Substitutions in a minibinder against a Fur family regulator

The target was a Fur family transcriptional regulator from Blastopirellula, possibly a single domain of it. The site combined an exposed strand edge, a neighbouring helix and a hydrophobic surface flanked by arginines.

Target sequence: MTQQNRRPIIERILLTPARLAQLMERSKVRVTEARMDVLACLVAASRPLTHHEIAALLPQYDASTIFRGLTEFAASNIVWRIETGETDRFFEIADFRFDGESAPRHPHFYCVKCGELRCLRDVSLEQSVSILLGISDIKPTDLLVKGLCLCCRHDAP

Starting binder sequence: MSEPKPKPKEKFTIKVKFELGGKKFTAEINFEFPDGDPDDDADLYAKMIKVALKKVAQVAEELLKLQ

The two are predicted to dock like this:
């Protein structure tokens, strides 16, 4: 039996404040001004951001208030927390389908020299699982590629 | 060793987190590529990811046989 097609992922430009509030309410996360502002930063970002970067964009809030919001969003799958094995932790708004379900994470690349984290959106983890793994009882949840980015490879010793 | 010196290899590590039978696992797969740095990193990453996921699937199938 073929698996039914999953509903399409909402483009991030369509994640309006009203939609973000709905996602929070579905996950029983209290809607506050600080939390909305944190999500707006992540929606607008072209890459995952660290806690420090988000705090710098929102100087009106304590760093601890921002961190608590991020922790709650990660627990509710509204935000992905991306661990690199280094000191930095990165946060990214999750991909959502039109029914409000979060999609599996897309892969990321981390440069071990400059610390840049990029999304690898050309590779779908969900699609790769269904093609490569067949009908197995395995659920890949995160994939991180670590190495030197092109720029740092030219500077590598 | 006085081997002919190859050009520097590009080194990558792929970490895959996955769930199997309600338990969480992390696999680490290391890659070294020969000279001829690819002009299109996205194609390289896609090939590495496919190999890594296939290895993870093989390990998971063996683990499922133990349950």
């Amino acid at each position: 039996m073929t698996q039914q097609n999953r509903r399409p992922i909402i483009e991030r430009i369509l994640l309006t404040p009203a939609r973000l509030a709905q996602l929070m309410e579905r996950s029983k996360v209290r809607v506050t001004e600080a939390r909305m502002d944190v999500l707006a930063c992540l929606v607008a970002a072209s890459r995952p951001l660290t806690h420090h970067e988000i705090a710098a964009l929102l100087p009106q809030y304590d760093a601890s208030t921002i961190f608590r919001g991020l922790t709650e969003f990660a627990a509710s799958n509204i935000v992905w927390r991306i661990e690199t094995g280094e000191t930095d932790r990165f946060f990214e708004i999750a991909d959502f389908r039109f029914d409000g379900e979060s999609a599996p994470r897309h892969p990321h690349f981390y440069c071990v020299k400059c610390g840049e984290l990029r999304c690898l959106r050309d590779v779908s983890l969900e699609q790769s699982v269904s093609i490569l793994l067949g009908i197995s009882d395995i659920k890949p949840t995160d994939l991180l590629v670590k190495g030197l980015c092109l720029c740092c490879r030219h500077d590598a010793p | 060793m006085s081997e002919p010196k190859p050009k520097p290899k590009e080194k990558f590590t792929i970490k895959v987190k996955f769930e199997l039978g309600g338990k969480k696992f992390t696999a680490e797969i290391n890659f070294e590529f020969p000279d001829g740095d690819p002009d299109d990193d996205a194609d390289l990453y896609a090939k590495m990811i496919k190999v890594a996921l296939k290895k993870v699937a093989q390990v998971a199938e063996e683990l499922l046989k133990l349950q």

Below, residues numbered up to 67 are the binder's, and higher numbers are the target's. The binder's first strand paired with the target's between Lys139 and Lys146, while its helix lay across Phe109, Leu120 and Leu143. Each design was compared with the template, the best design so far. All structures and binding outcomes here came from computation, not experiment.

1. Aspartate 37 to serine, aspartate 41 to methionine and tyrosine 45 to glutamate left predicted binding about unchanged. Loop position 37 and helix position 41 lost their salt bridges to Arg153. Met41 instead lay against Phe109, Arg118 and Leu150, while Glu45 traded contact with Phe109 for a salt bridge to Arg118. Gains and losses may have cancelled, and the template stayed.

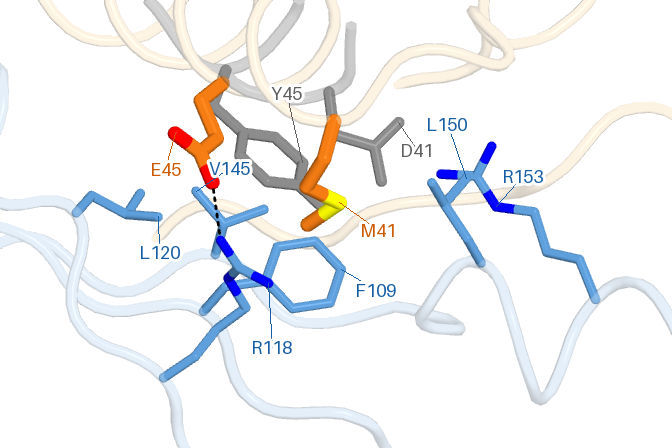
Tyrosine 45 to glutamate and aspartate 41 to methionine near Phe109 and Arg118, with old side chains gray, new ones orange and target residues blue. Only one of the repeated predictions is pictured each time, with dashes for its possible hydrogen bonds; the discussion ignores those that don't recur across predictions.

2. Isoleucine 14 to valine, alanine 46 to glutamine and alanine 57 to lysine were predicted to improve binding. The longer helix side chains probably reached surface that alanine could not: Gln46 met Val123 and hydrogen-bonded to Gln127, and Lys57 rested on Ile135. Val14 kept Val145 but lost Leu143, and Gly21 gained a backbone hydrogen bond with Asp137. This became the template.

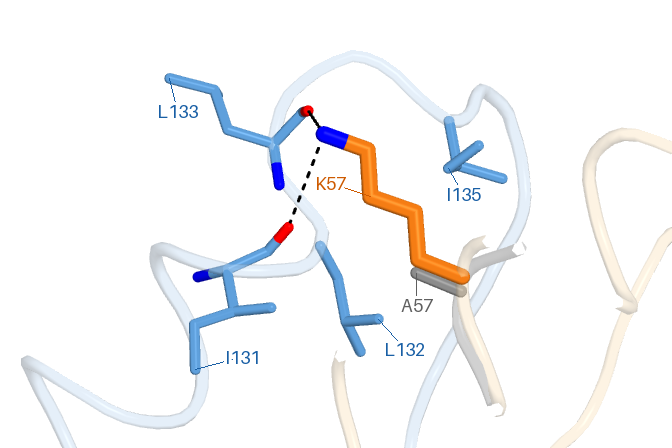
Alanine 57 to lysine beside Ile131 and Ile135.

3. Valine 16 to histidine, glycine 21 to tyrosine and valine 56 to tyrosine were predicted to impair binding severely. The complex could not be placed with confidence, so the new contacts were unknown. Both valines had only grazed the target, and crowding by larger rings remained a guess.

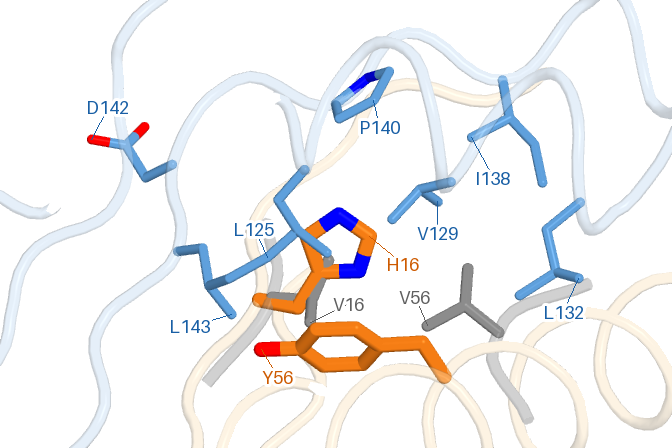
Valine 16 to histidine and valine 56 to tyrosine near Leu132, Ile138 and Leu143.

4. Phenylalanine 12 to isoleucine, phenylalanine 18 to methionine and glutamate 61 to glutamine greatly impaired predicted binding. On the strand, Phe12 had covered Phe109 and Gly147, whereas Ile12 merely brushed Val145 and Lys146. Met18 kept Ile138 and added Pro140, while Gln61 loosened from Ile135. Losing the ring at 12 was a plausible cause.

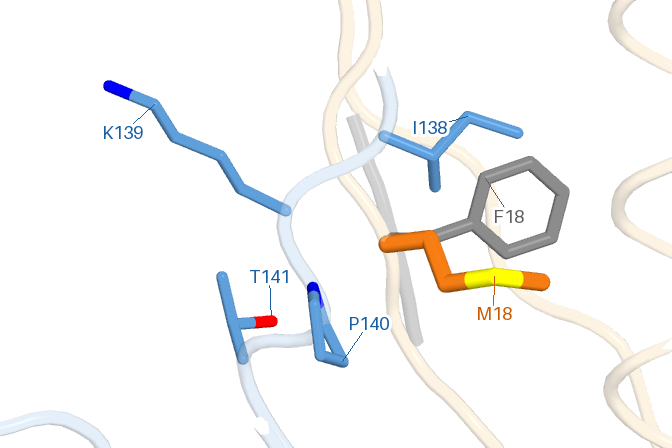
Phenylalanine 18 to methionine near Ile138 and Pro140.

5. Glutamate 10 to tyrosine, valine 16 to glutamine, lysine 17 to arginine and lysine 54 to methionine were predicted to impair binding sharply. Tyr10 still touched Arg153, and Gln16 and Arg17 added polar bonds to Asp142. However, Met54 lost Ile131, and the Asp137 backbone bond disappeared. Placing a polar amide against hydrophobic Leu143 may also have been costly.

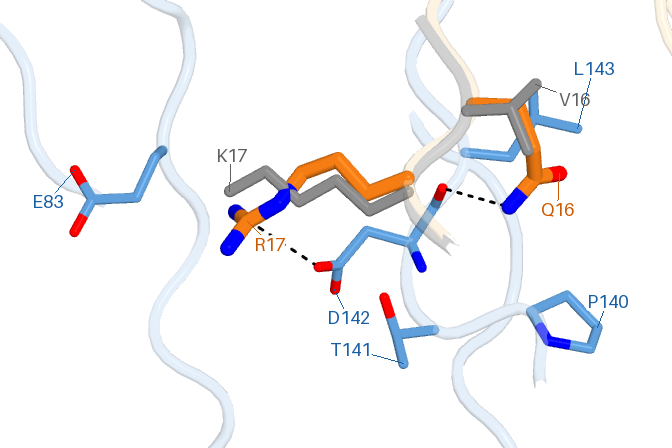
Lysine 17 to arginine and valine 16 to glutamine near Asp142 and Leu143.

6. With phenylalanine 18 to tyrosine, tyrosine 45 to aspartate and glutamate 61 to arginine, predicted binding was impaired. Tyr18 retained Ile138, but Arg61 left Ile135. Tyr45 had spanned Phe109, Leu120 and Val145, whereas short Asp45 offered only a salt bridge to Arg118, probably leaving that greasy patch uncovered.

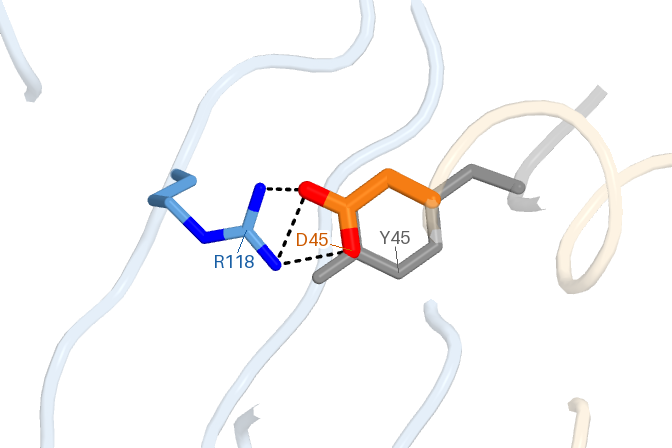
Tyrosine 45 to aspartate near Arg118, with the old binder laid onto the new pose.

7. Lysine 11 to serine, leucine 20 to lysine, isoleucine 49 to threonine and glutamate 61 to methionine were predicted to impair binding greatly. Ile49 had nestled among Pro107, Leu143 and Val145; smaller, more polar Thr49 reached only Val123. Lys20 exchanged Ile138 for a salt bridge to Asp137. These hydrophobic losses likely mattered more than Ser11, which gave up little, or Met61, which kept Ile135.

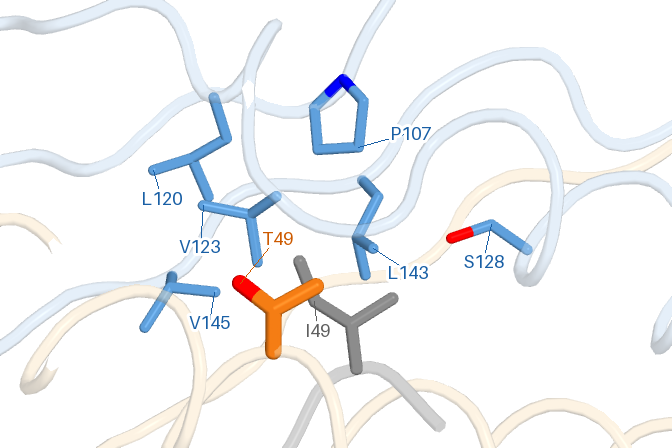
Isoleucine 49 to threonine near Pro107, Val123, Leu143 and Val145.

8. Lysine 11 to tyrosine, phenylalanine 12 to leucine and valine 56 to isoleucine strongly impaired predicted binding. Positions 11 and 56 stayed marginal, while Leu12 failed to reach Phe109. Hydrophobicity alone apparently could not replace a flat aromatic ring there.

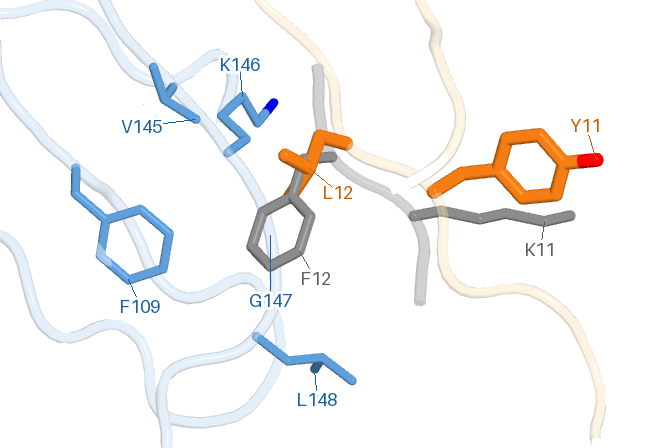
Phenylalanine 12 to leucine and lysine 11 to tyrosine near Phe109 and Lys146.

9. Glutamate 10 to arginine, glutamate 19 to aspartate, aspartate 37 to asparagine and glutamine 46 to phenylalanine made little predicted difference, so the template stayed. Arg10 touched Arg153 despite their like charges, and Asn37 remained peripheral. Asp19 lost Thr141 but kept its backbone pairing, and Phe46 kept Val123 without the Gln127 hydrogen bond. These losses seemed tolerable.

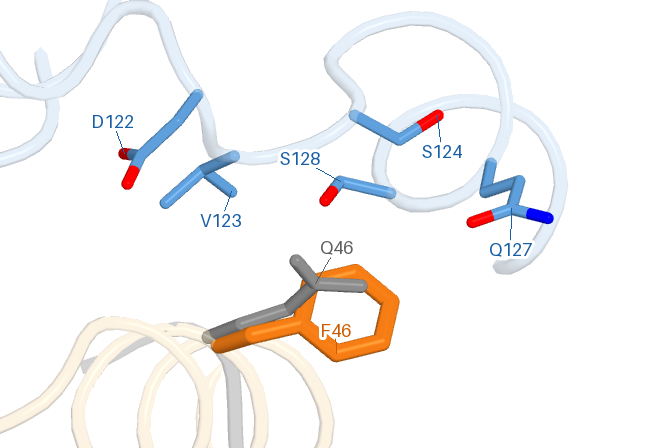
Glutamine 46 to phenylalanine near Val123 and Gln127.

10. Glutamate 10 to valine, phenylalanine 12 to glutamate and phenylalanine 18 to tryptophan were predicted to impair binding heavily. Val10 and Trp18 kept their respective partners, Arg153 and Ile138. Glu12 abandoned Phe109 and set a charge against nonpolar Val145, again casting suspicion on position 12.

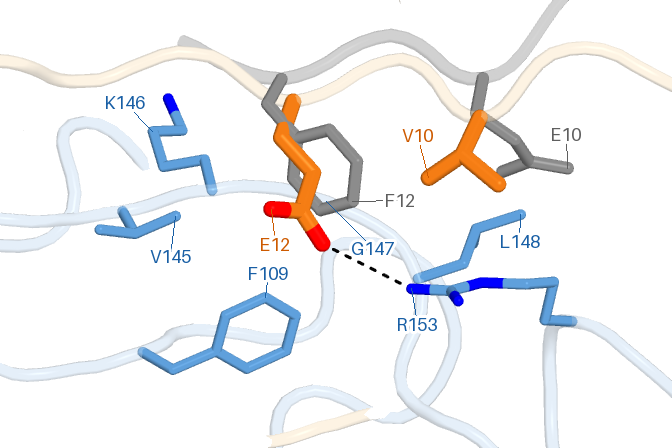
Phenylalanine 12 to glutamate and glutamate 10 to valine near Phe109, Val145 and Arg153.

11. Phenylalanine 12 to glycine, glutamate 19 to tyrosine, lysine 50 to alanine and lysine 57 to phenylalanine impaired predicted binding by a wide margin. Gly12 had no side chain for Phe109, and Ala50 lost Ile131, while Tyr19 preserved the old contacts. Phe57 moved from Ile135 to Val129, Leu132, Ile138 and Pro140, apparently without making up the deficit.

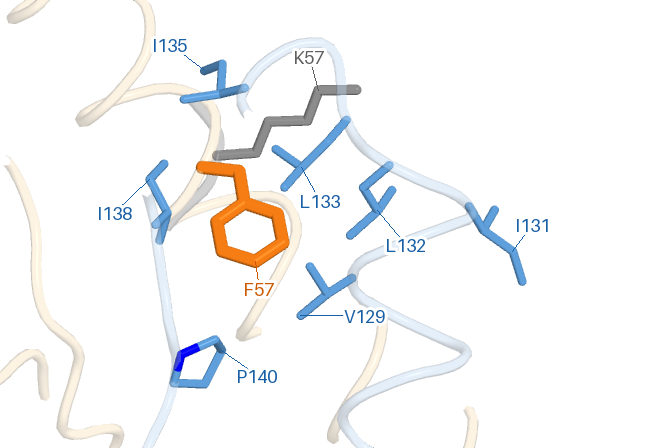
Lysine 57 to phenylalanine near Val129, Leu132 and Ile138.

12. Glutamate 10 to valine, phenylalanine 18 to tyrosine, glycine 21 to glutamine and aspartate 41 to glutamate were predicted to improve binding. Val10, Tyr18 and Gln21 preserved existing contacts. Asp41 had lacked a steady partner, but Glu41, one carbon longer, formed a salt bridge with Arg118 and touched Leu150. That reach was a likely, though not isolated, contributor. Asp37 also settled against Leu150, and this design became the template.

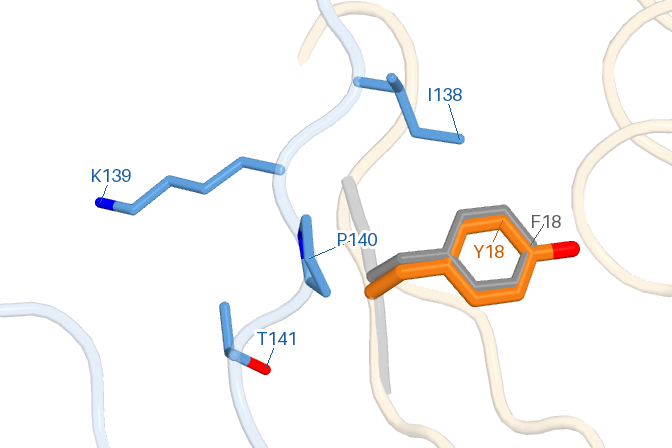
Phenylalanine 18 to tyrosine near Ile138 and Pro140.

13. Aspartate 37 to lysine, tyrosine 45 to arginine and valine 56 to isoleucine were predicted to impair binding. Asp37 had engaged Leu150, Arg153 and His154; Lys37 held none of them. Arg45 kept Leu120 but lost Phe109 and Val145, and Ile56 remained marginal. Added positive charge probably suited this arginine-flanked surface poorly.

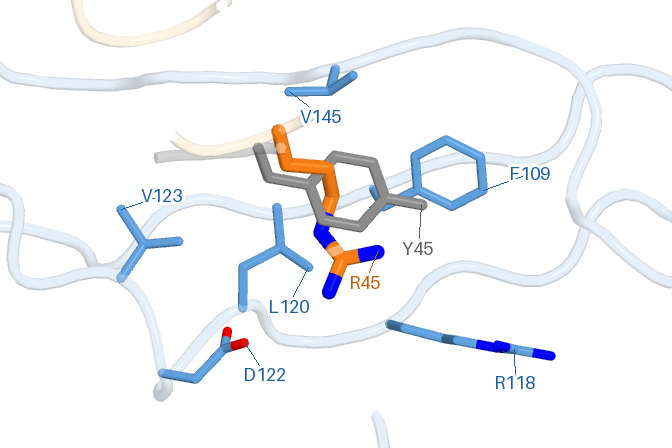
Tyrosine 45 to arginine near Phe109, Arg118 and Leu120.

14. Tyrosine 45 to phenylalanine, leucine 53 to methionine and lysine 57 to alanine left predicted binding level, and the template was retained. Phe45 kept Phe109, Leu120 and Val145, suggesting the hydroxyl was dispensable. Met53 exchanged Ile131 for Leu132, Pro140 and Leu143, perhaps offsetting Ala57's loss of Ile135 packing and a hydrogen bond to the Ile131 backbone.

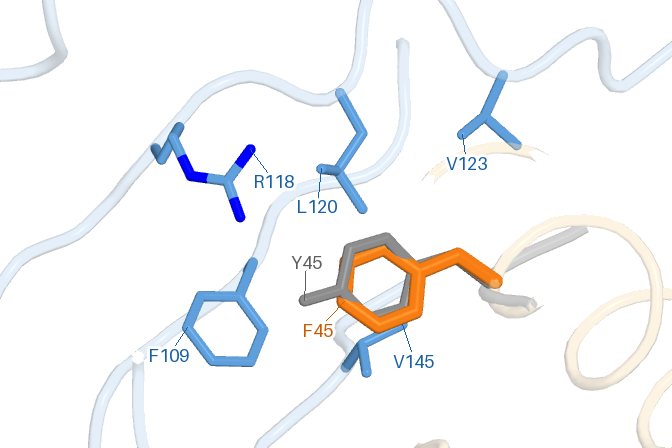
Tyrosine 45 to phenylalanine near Phe109, Leu120 and Val145.

15. Lysine 15 to arginine, glycine 36 to valine, leucine 53 to methionine and lysine 57 to alanine gave no clear predicted change. Arg15 added a salt bridge to Asp142 and a hydrogen bond to the Glu83 backbone. Conversely, Val36 and Asp37 lost their bonds to Arg153, although Glu41 gained one. Positions 53 and 57 traded contacts much as before. The exchanges seemingly balanced, and the template stayed.

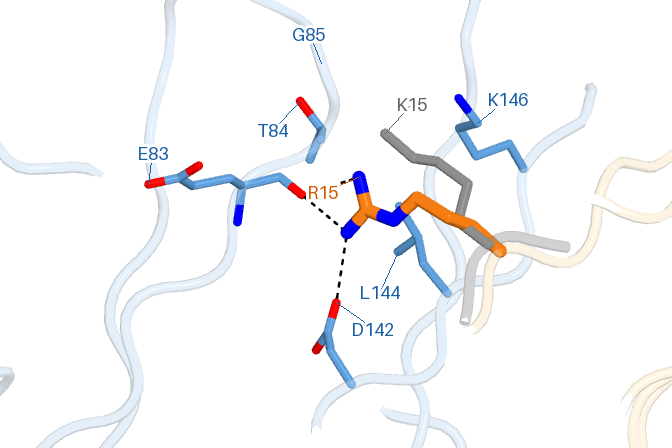
Lysine 15 to arginine near Glu83, Asp142 and Leu144.

16. Valine 16 to serine, glutamate 19 to aspartate, tyrosine 45 to leucine and lysine 50 to leucine were predicted to impair binding severely. Leu45 lost Phe109, Leu50 left Gln127 and Ile131 for Ser128, and Asp19 lost Thr141. Ser16 still met Leu143, but with a polar group. Thinner hydrophobic coverage at several places could explain the drop.

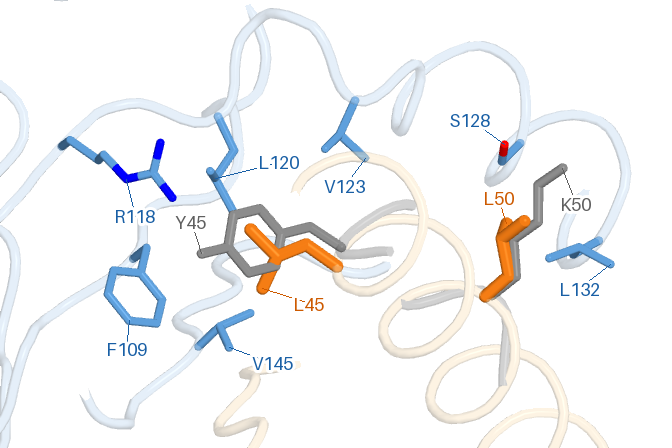
Tyrosine 45 to leucine and lysine 50 to leucine near Phe109, Leu120 and Ser128.

17. Valine 10 to aspartate, lysine 11 to tryptophan, glutamate 41 to valine and glutamine 46 to leucine impaired predicted binding. Val41 lost the Arg118 salt bridge, and Leu46 kept Val123 but could not reproduce glutamine's hydrogen bonds to Ser124 and Ser128. Trp11 hardly reached the target, and Asp10's new salt bridge to Arg153 apparently did not compensate.

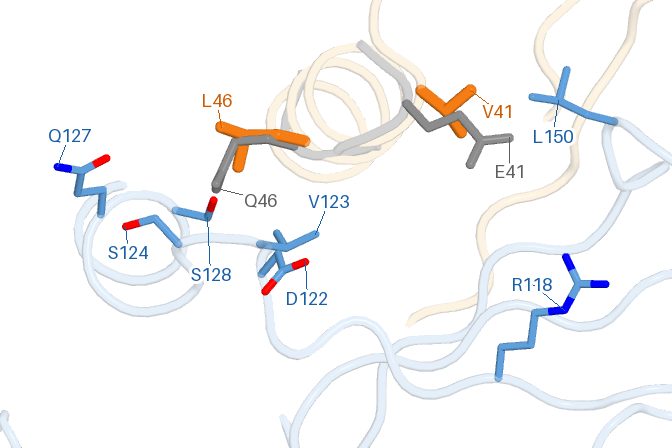
Glutamine 46 to leucine and glutamate 41 to valine near Arg118, Ser124 and Ser128.

Design 12, which also carried the substitutions of design 2, was the best overall. It was predicted to improve binding over the start, with a confidently modelled interface.

Final binder sequence: MSEPKPKPKVKFTVKVKYELQGKKFTAEINFEFPDGDPDDEADLYQKMIKVALKKVKQVAEELLKLQ

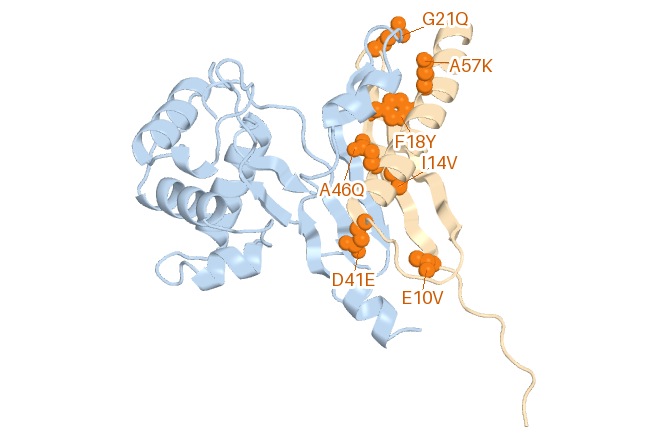
The final complex, target pale blue and binder pale orange, with side chains differing from the start as orange spheres.

The predictions favored a binder strand paired along target residues 137 to 146, beside a well-covered hydrophobic patch. Because substitutions came in groups, individual preferences remained inferences. The clearest was phenylalanine at 12, against Phe109: every design replacing it fared much worse. Valine at 16 and isoleucine at 49 suited Leu143, and tyrosine or phenylalanine suited 18, against Ile138. Position 45 favored either of those rings, although glutamate was tolerated when Met41 covered Phe109.

Around this core, the predictions favored glutamate at 41 for Arg118, aspartate at 37 for Arg153, glutamine at 46 for the target's serines, and long side chains at 50 and 54 along Ile131. They disfavored polar residues at 16 and 49, positive charge at 37 and 45, and giving up hydrophobic packing for a lone salt bridge.